The starting design is a helical minibinder of 91 residues, set against a sigma-70 region 4 domain-containing protein from an unclassified Sphingomonas.

Target: MCNKISDTEALERIAAALESMPDWPRAVFVRHRFDDADYSTIAAELRISVKLVERHFATAMLHLHRAVFEDDQP

Starting design: MSLREELKEKAKRLAEEEPGVSPLDAFIVFMYRDKAWVGRFMKKAGSPGEELKHAKELLELMDKLAEKFPDIEEIKEIIEEKVKELEEAAA

The predicted pose of the binder on its target:
């Protein structure tokens, strides 16, 4: 898989991980990275603590990290 | 626009801002350009050993990408410090 995977296929795997992760981590990631909202803005919008926003973002990043590295394993 | 299409469009736009890089590389660098997250996401791995493994994986990736993205050096330095902390805690 990793020896034959194109950049397009790699992006598809990252996108699939983003779509398949739990809803709260996904919502936080999209607001923070696609919409450039800081943690306090996201916390206010979602009516949760900044600390919980940070935890959701970290969960999202782990899902994406695994998609980056685990898809490269033979 | 679906989230999948949104992600690919973002990657394309990021690559347009950085001549000579692929949309994949541009998105990967973009994904990790957040100084606040590095310790938190790696702790989600569930053990100090897994946390260290993820930190080293990321550092290796940043080493490769720093050639094309000089601003990534700041992120790389943060990850290096985290790896050092994790190795010292395991000692």

The binder's first two helices cover a hydrophobic target patch around L11, I14 and F34. Its third and fourth lie along the target helix bearing M61, H65 and F69. All structures here are predicted, and each outcome reflects a computed rating of the interface, not a measurement.

Changes always name binder residues. Each variant is made from, and compared with, the working design, meaning the best so far.

## Variant 1

What do R4F, D34Q and L61R do together?

Result: The variant ranks far worse, and no reliable placement emerges. R4 formed salt bridges with target E12 and E19, which phenylalanine cannot make, and L61 rested against target F69. Either loss could matter, as could changing D34, which hydrogen-bonded to target H32.

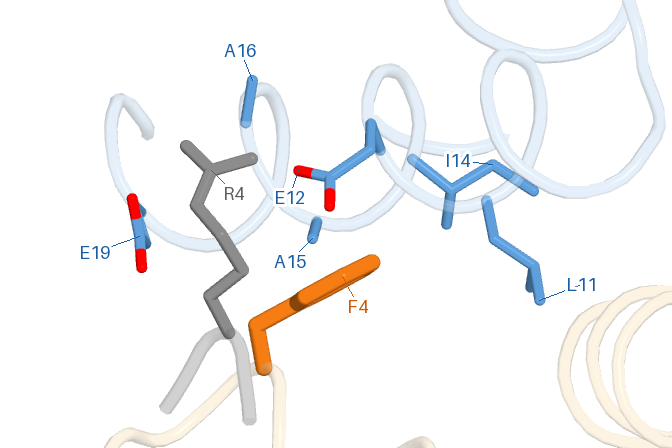
R4F, overlaid on the earlier pose near target E12 and E19, with the old side chain gray, the new orange and target residues blue. In every panel, a dashed line is a polar contact in that particular model; the discussion ignores those that don't recur across predictions.

## Variant 2

How does the design respond to K8F, K44L and E57Q?

Result: Its rank is about the same. F8 trades a salt bridge with target E12 for wider contact along target T8, L11 and E12. L44 removes a positive charge near target R55, and Q57 keeps the hydrogen bond to target H65. R4 loses its salt bridge to target E19, so gains and losses may cancel.

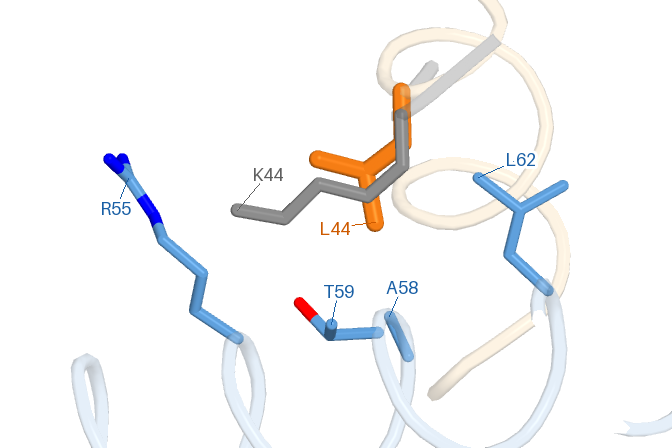
K44L beside target R55, A58, T59 and L62.

## Variant 3

What follows from A36K, R40D, E57Q and I79A?

Result: This ranks far better and becomes the working design. Q57 hydrogen-bonds to target D71 as well as H65, an amide plausibly suiting that acidic neighbor. Binder M31 gains contacts with target I14 and R33, and D34 pairs with target R33. Yet K36 only grazes the target, A79 has no lasting contact and D40 sits near like-charged target E54. No single change can claim the gain.

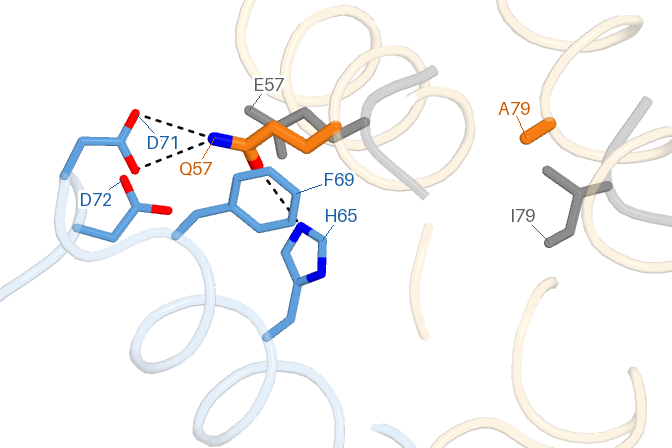
E57Q and I79A, shown with target H65, F69 and D71.

## Variant 4

Where do L24F, F41A and E50D lead?

Result: They rank far worse. F24 adds contact with target I14, but alanine cannot fill the space F41 occupied against target M61, L62 and H65. The shorter D50 also loses a salt bridge to target R66.

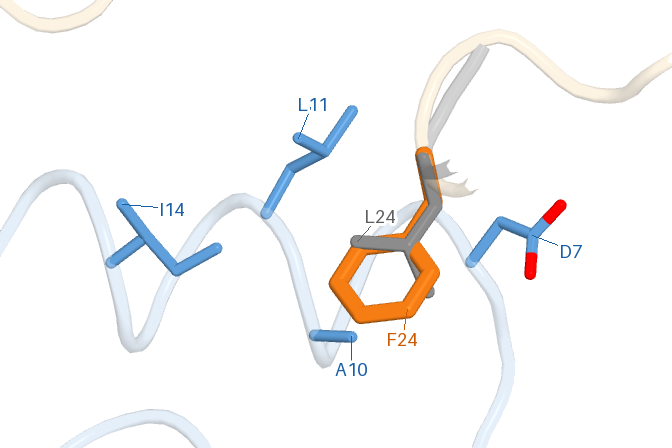
L24F near target D7, A10, L11 and I14.

## Variant 5

What about L24I, F27E, L58F and L61M?

Result: The ranking is far worse, with no dependable model of the complex. F27 lay against target L11 and F34, so a charge in that hydrophobic patch is a plausible cause, though the other changes may contribute.

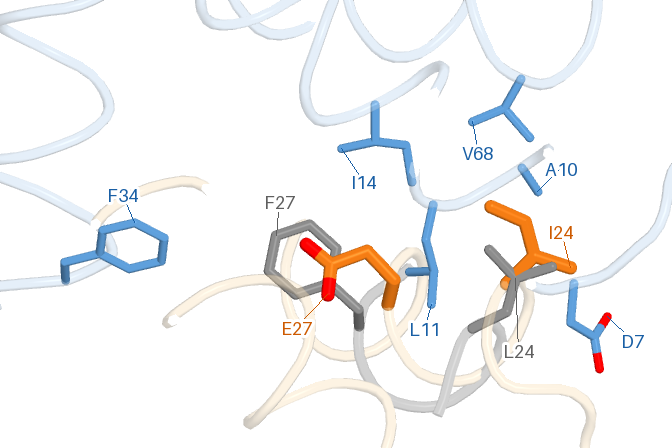
L24I and F27E near target L11, I14 and F34.

## Variant 6

How do F41L, K53Y, Q57F and E60D fare?

Result: Together they rank far worse. L41 reaches target L62 but no longer M61 or H65. F57 still meets target F69 but cannot make glutamine's hydrogen bonds. Y53 and D60 stay clear of the target, making positions 41 and 57 the likelier causes.

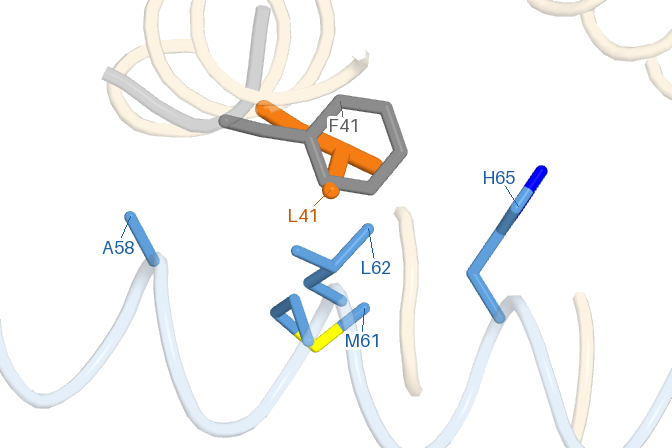
F41L beside target M61, L62 and H65.

## Variant 7

What happens with L24G, F30Y, K53R and L58M?

Result: The design ranks far worse. G24 makes a backbone hydrogen bond to target D7 but has no side chain to cover target A10 and L11. Y30 bonds to target D36 while leaving target F34. The new polar contacts apparently cannot replace the hydrophobic ones.

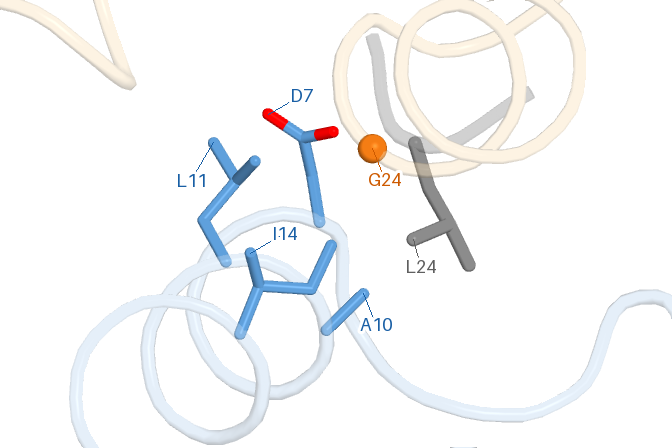
L24G near target D7, A10 and L11.

## Variant 8

What is the effect of D40R, Q57L and L61A?

Result: The variant ranks far worse, although R40 forms a salt bridge with target E54. L57 and A61 both still touch target F69, but the hydrogen bonds from position 57 to target H65 and D71 disappear, which may outweigh the better charge match.

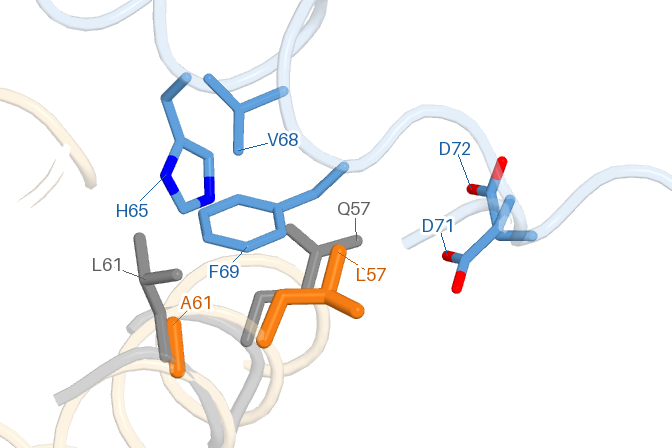
Q57L and L61A near target H65, F69 and D71.

## Variant 9

How does the interface take R4A, L7A, Y32V and F41N?

Result: It ranks far worse, and the binder shifts. A4 loses the salt bridge to target E12, and A7 withdraws from target I14 and A15. V32 and N41 both leave target M61 and H65. Smaller side chains thus give up contact on both target surfaces.

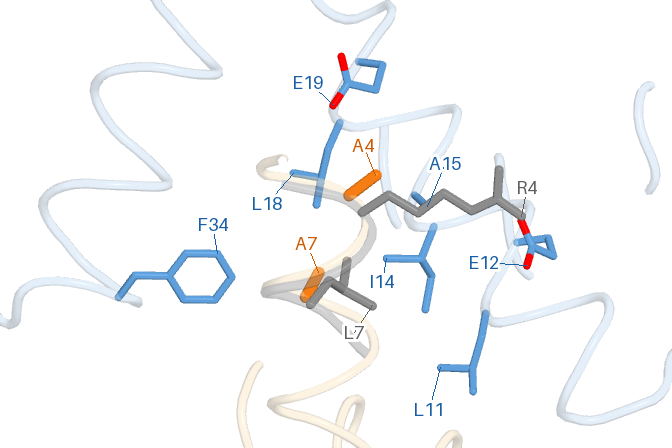
R4A and L7A near target E12, I14, A15 and E19.

## Variant 10

What comes of F30S, D40N and L61A?

Result: This set ranks far worse. N40 removes the like-charge pairing with target E54, and A61 stays against target F69. S30 hydrogen-bonds to target R33 but lacks the ring that covered target R33 and F34, a likely cost.

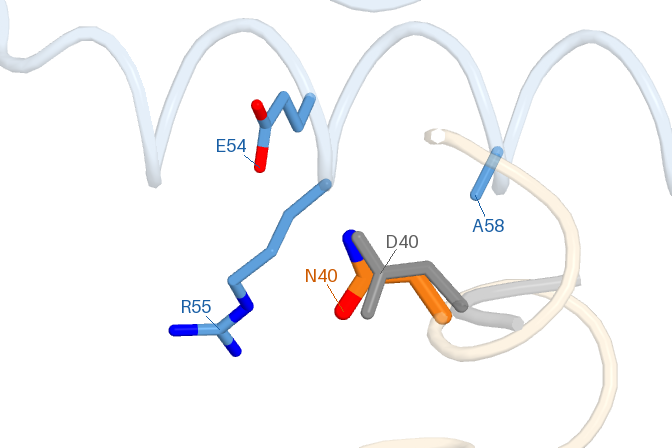
D40N beside target E54, R55 and A58.

## Variant 11

How do F30I, Y32W and K53E affect the design?

Result: It ranks far worse, and its position on the target is uncertain. Isoleucine removes the ring beside target F34, while tryptophan is bulkier than Y32 and lacks its hydroxyl for bonding to target H65. K53 had no lasting target contact. These are only possible explanations.

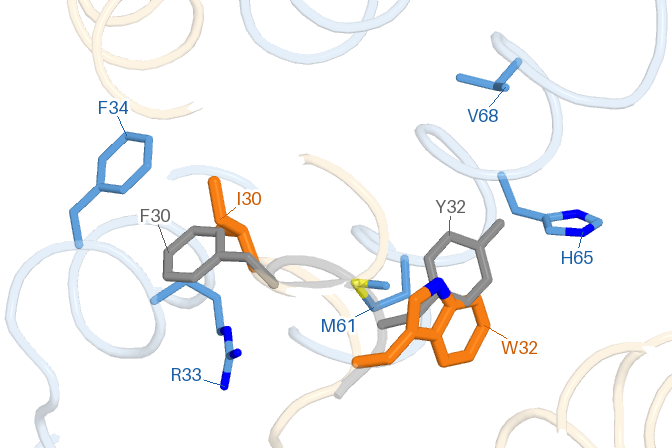
Y32W and F30I near target R33, F34, M61 and H65.

## Variant 12

What do K8F, D34E and K44L bring?

Result: The variant ranks better and is carried forward. F8 spreads over target T8, L11 and E12. L44 gives up a hydrogen bond to target T59 but keeps touching it, along with A58 and L62. The longer E34 retains the salt bridge to target R33 and adds a hydrogen bond to target H32. K8F and K44L also appeared in variant 2 without a net gain, so E34 or the changed background may matter.

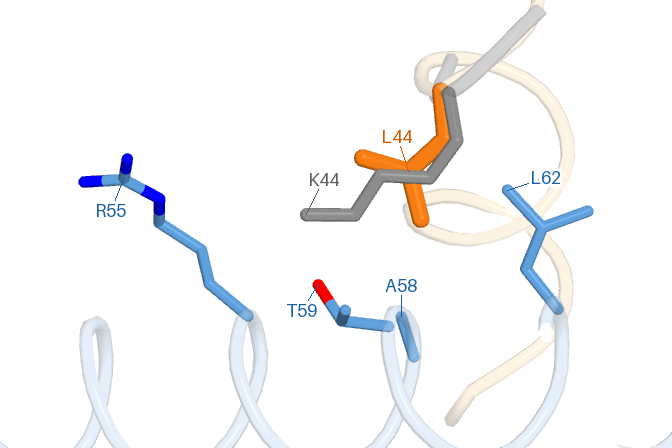
K44L with target A58, T59 and L62.

## Variant 13

What about G46P, E51Q and A90L?

Result: The ranking is essentially unchanged. None of these positions holds a contact with the target before or after. Binder E50 loses its salt bridge to target R66, suggesting that link is dispensable.

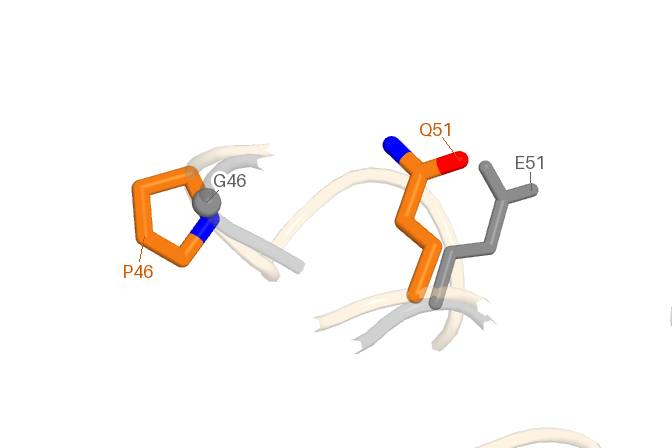
G46P and E51Q, with no target residue near enough to draw.

## Variant 14

Where do R4L, L7S and L24F leave the design?

Result: It ranks far worse. L4 finds hydrophobic partners in target L11, I14 and F34 but loses the salt bridge to target E12. Small, polar S7 abandons target L11, I14 and A15. F24 leaves target D7 and L11, reaching I14 and V68 instead. This rearranged cluster seems to fit less well.

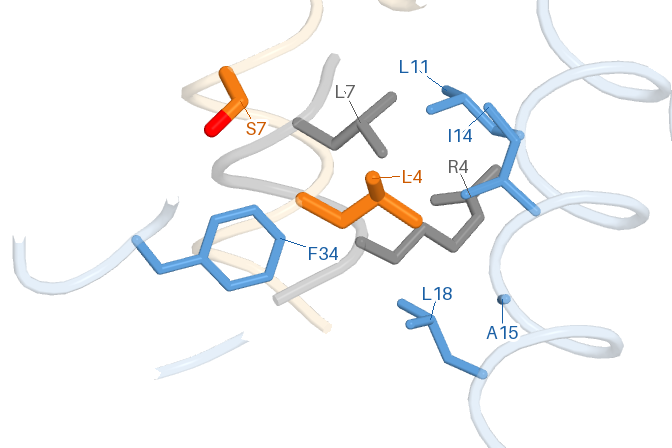
R4L and L7S near target L11, I14 and F34, with the old binder overlaid on the new pose.

## Variant 15

What follows from F8L, Q57E, I72A and A79L?

Result: These rank far worse. L8 touches only target L11, and E57 loses the hydrogen bond to target H65. Glutamate made that bond in the starting design, so its loss here may depend on context. Positions 72 and 79 are off the interface but could affect the binder's fold.

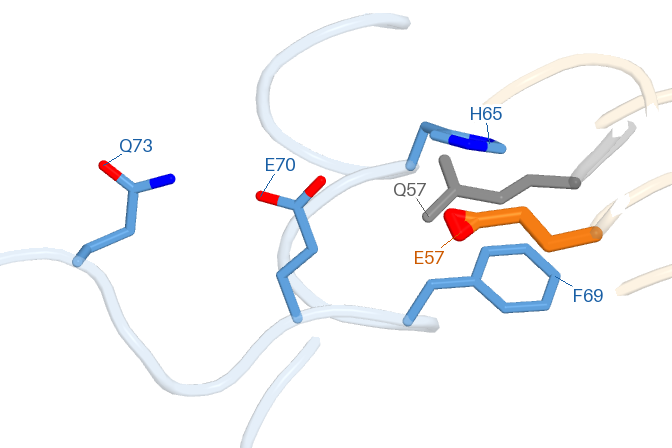
Q57E near target H65, F69 and E70.

## Variant 16

How do A11V, K36A, W37F and Q57R fare?

Result: The combination ranks far worse. V11 keeps its contact with target L11, but A36 leaves target Y39, and the smaller F37 retains target F57 while losing M61. R57 drops the bond to target H65 and only brushes F69. The losses may add up.

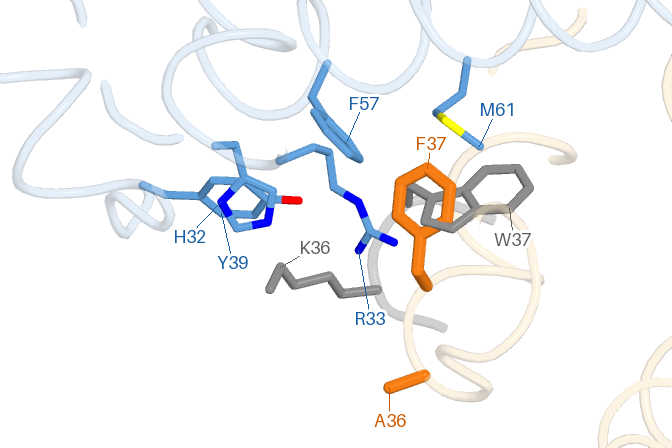
W37F and K36A near target Y39, F57 and M61.

## Variant 17

What happens with E34D, H54Y and D63E?

Result: The design ranks about the same. D34 keeps the salt bridge to target R33 but loses the bond to target H32. Y54 gains contact with target L62 and a hydrogen bond to target R66, perhaps compensating. E63 makes no lasting target contact.

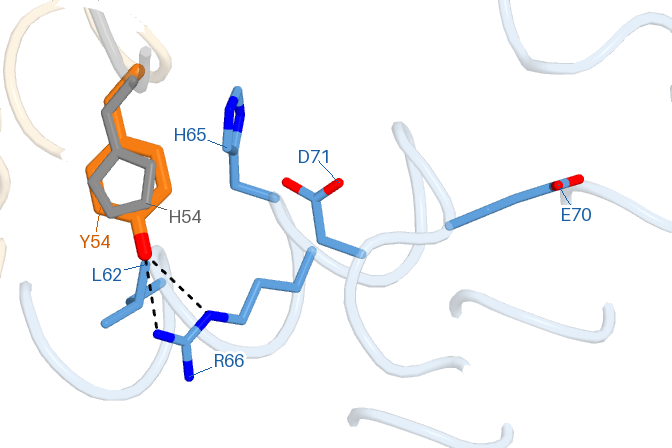
H54Y near target L62, H65 and R66.

## What the target wants

The best design is variant 12, which carries K8F, D34E, A36K, R40D, K44L, E57Q and I79A. It ranks far better than the start, and its interface is confidently predicted.

Final design: MSLREELFEKAKRLAEEEPGVSPLDAFIVFMYREKKWVGDFMKLAGSPGEELKHAKQLLELMDKLAEKFPDIEEIKEIAEEKVKELEEAAA

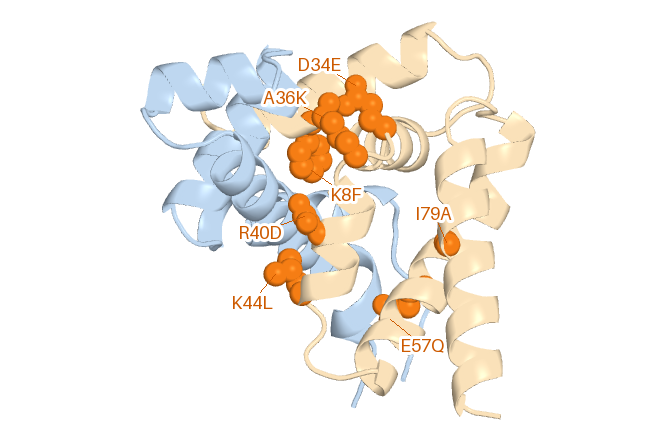
The final complex, with the target pale blue, the binder pale orange and side chains that differ from the start as orange spheres.

Because changes came in groups, each preference is an inference. The predictions favor hydrophobic side chains at binder L3, L7, L24 and F27 over the target patch around L11, L18 and F34, with M31 reaching target I14 and M61. They favor aromatic rings at binder F30, against target R33 and F34, and at Y32, W37 and F41, along target F57 to H65. Binder F8, L44 and L61 extend this nonpolar cover.

The favored polar contacts are binder R4 with target E12, an acid at binder position 34 with target R33, and binder Q57 with target H65.

The predictions discourage shrinking the aromatic residues, putting charge into the hydrophobic patch, and trading close packing for an extra hydrogen bond or salt bridge.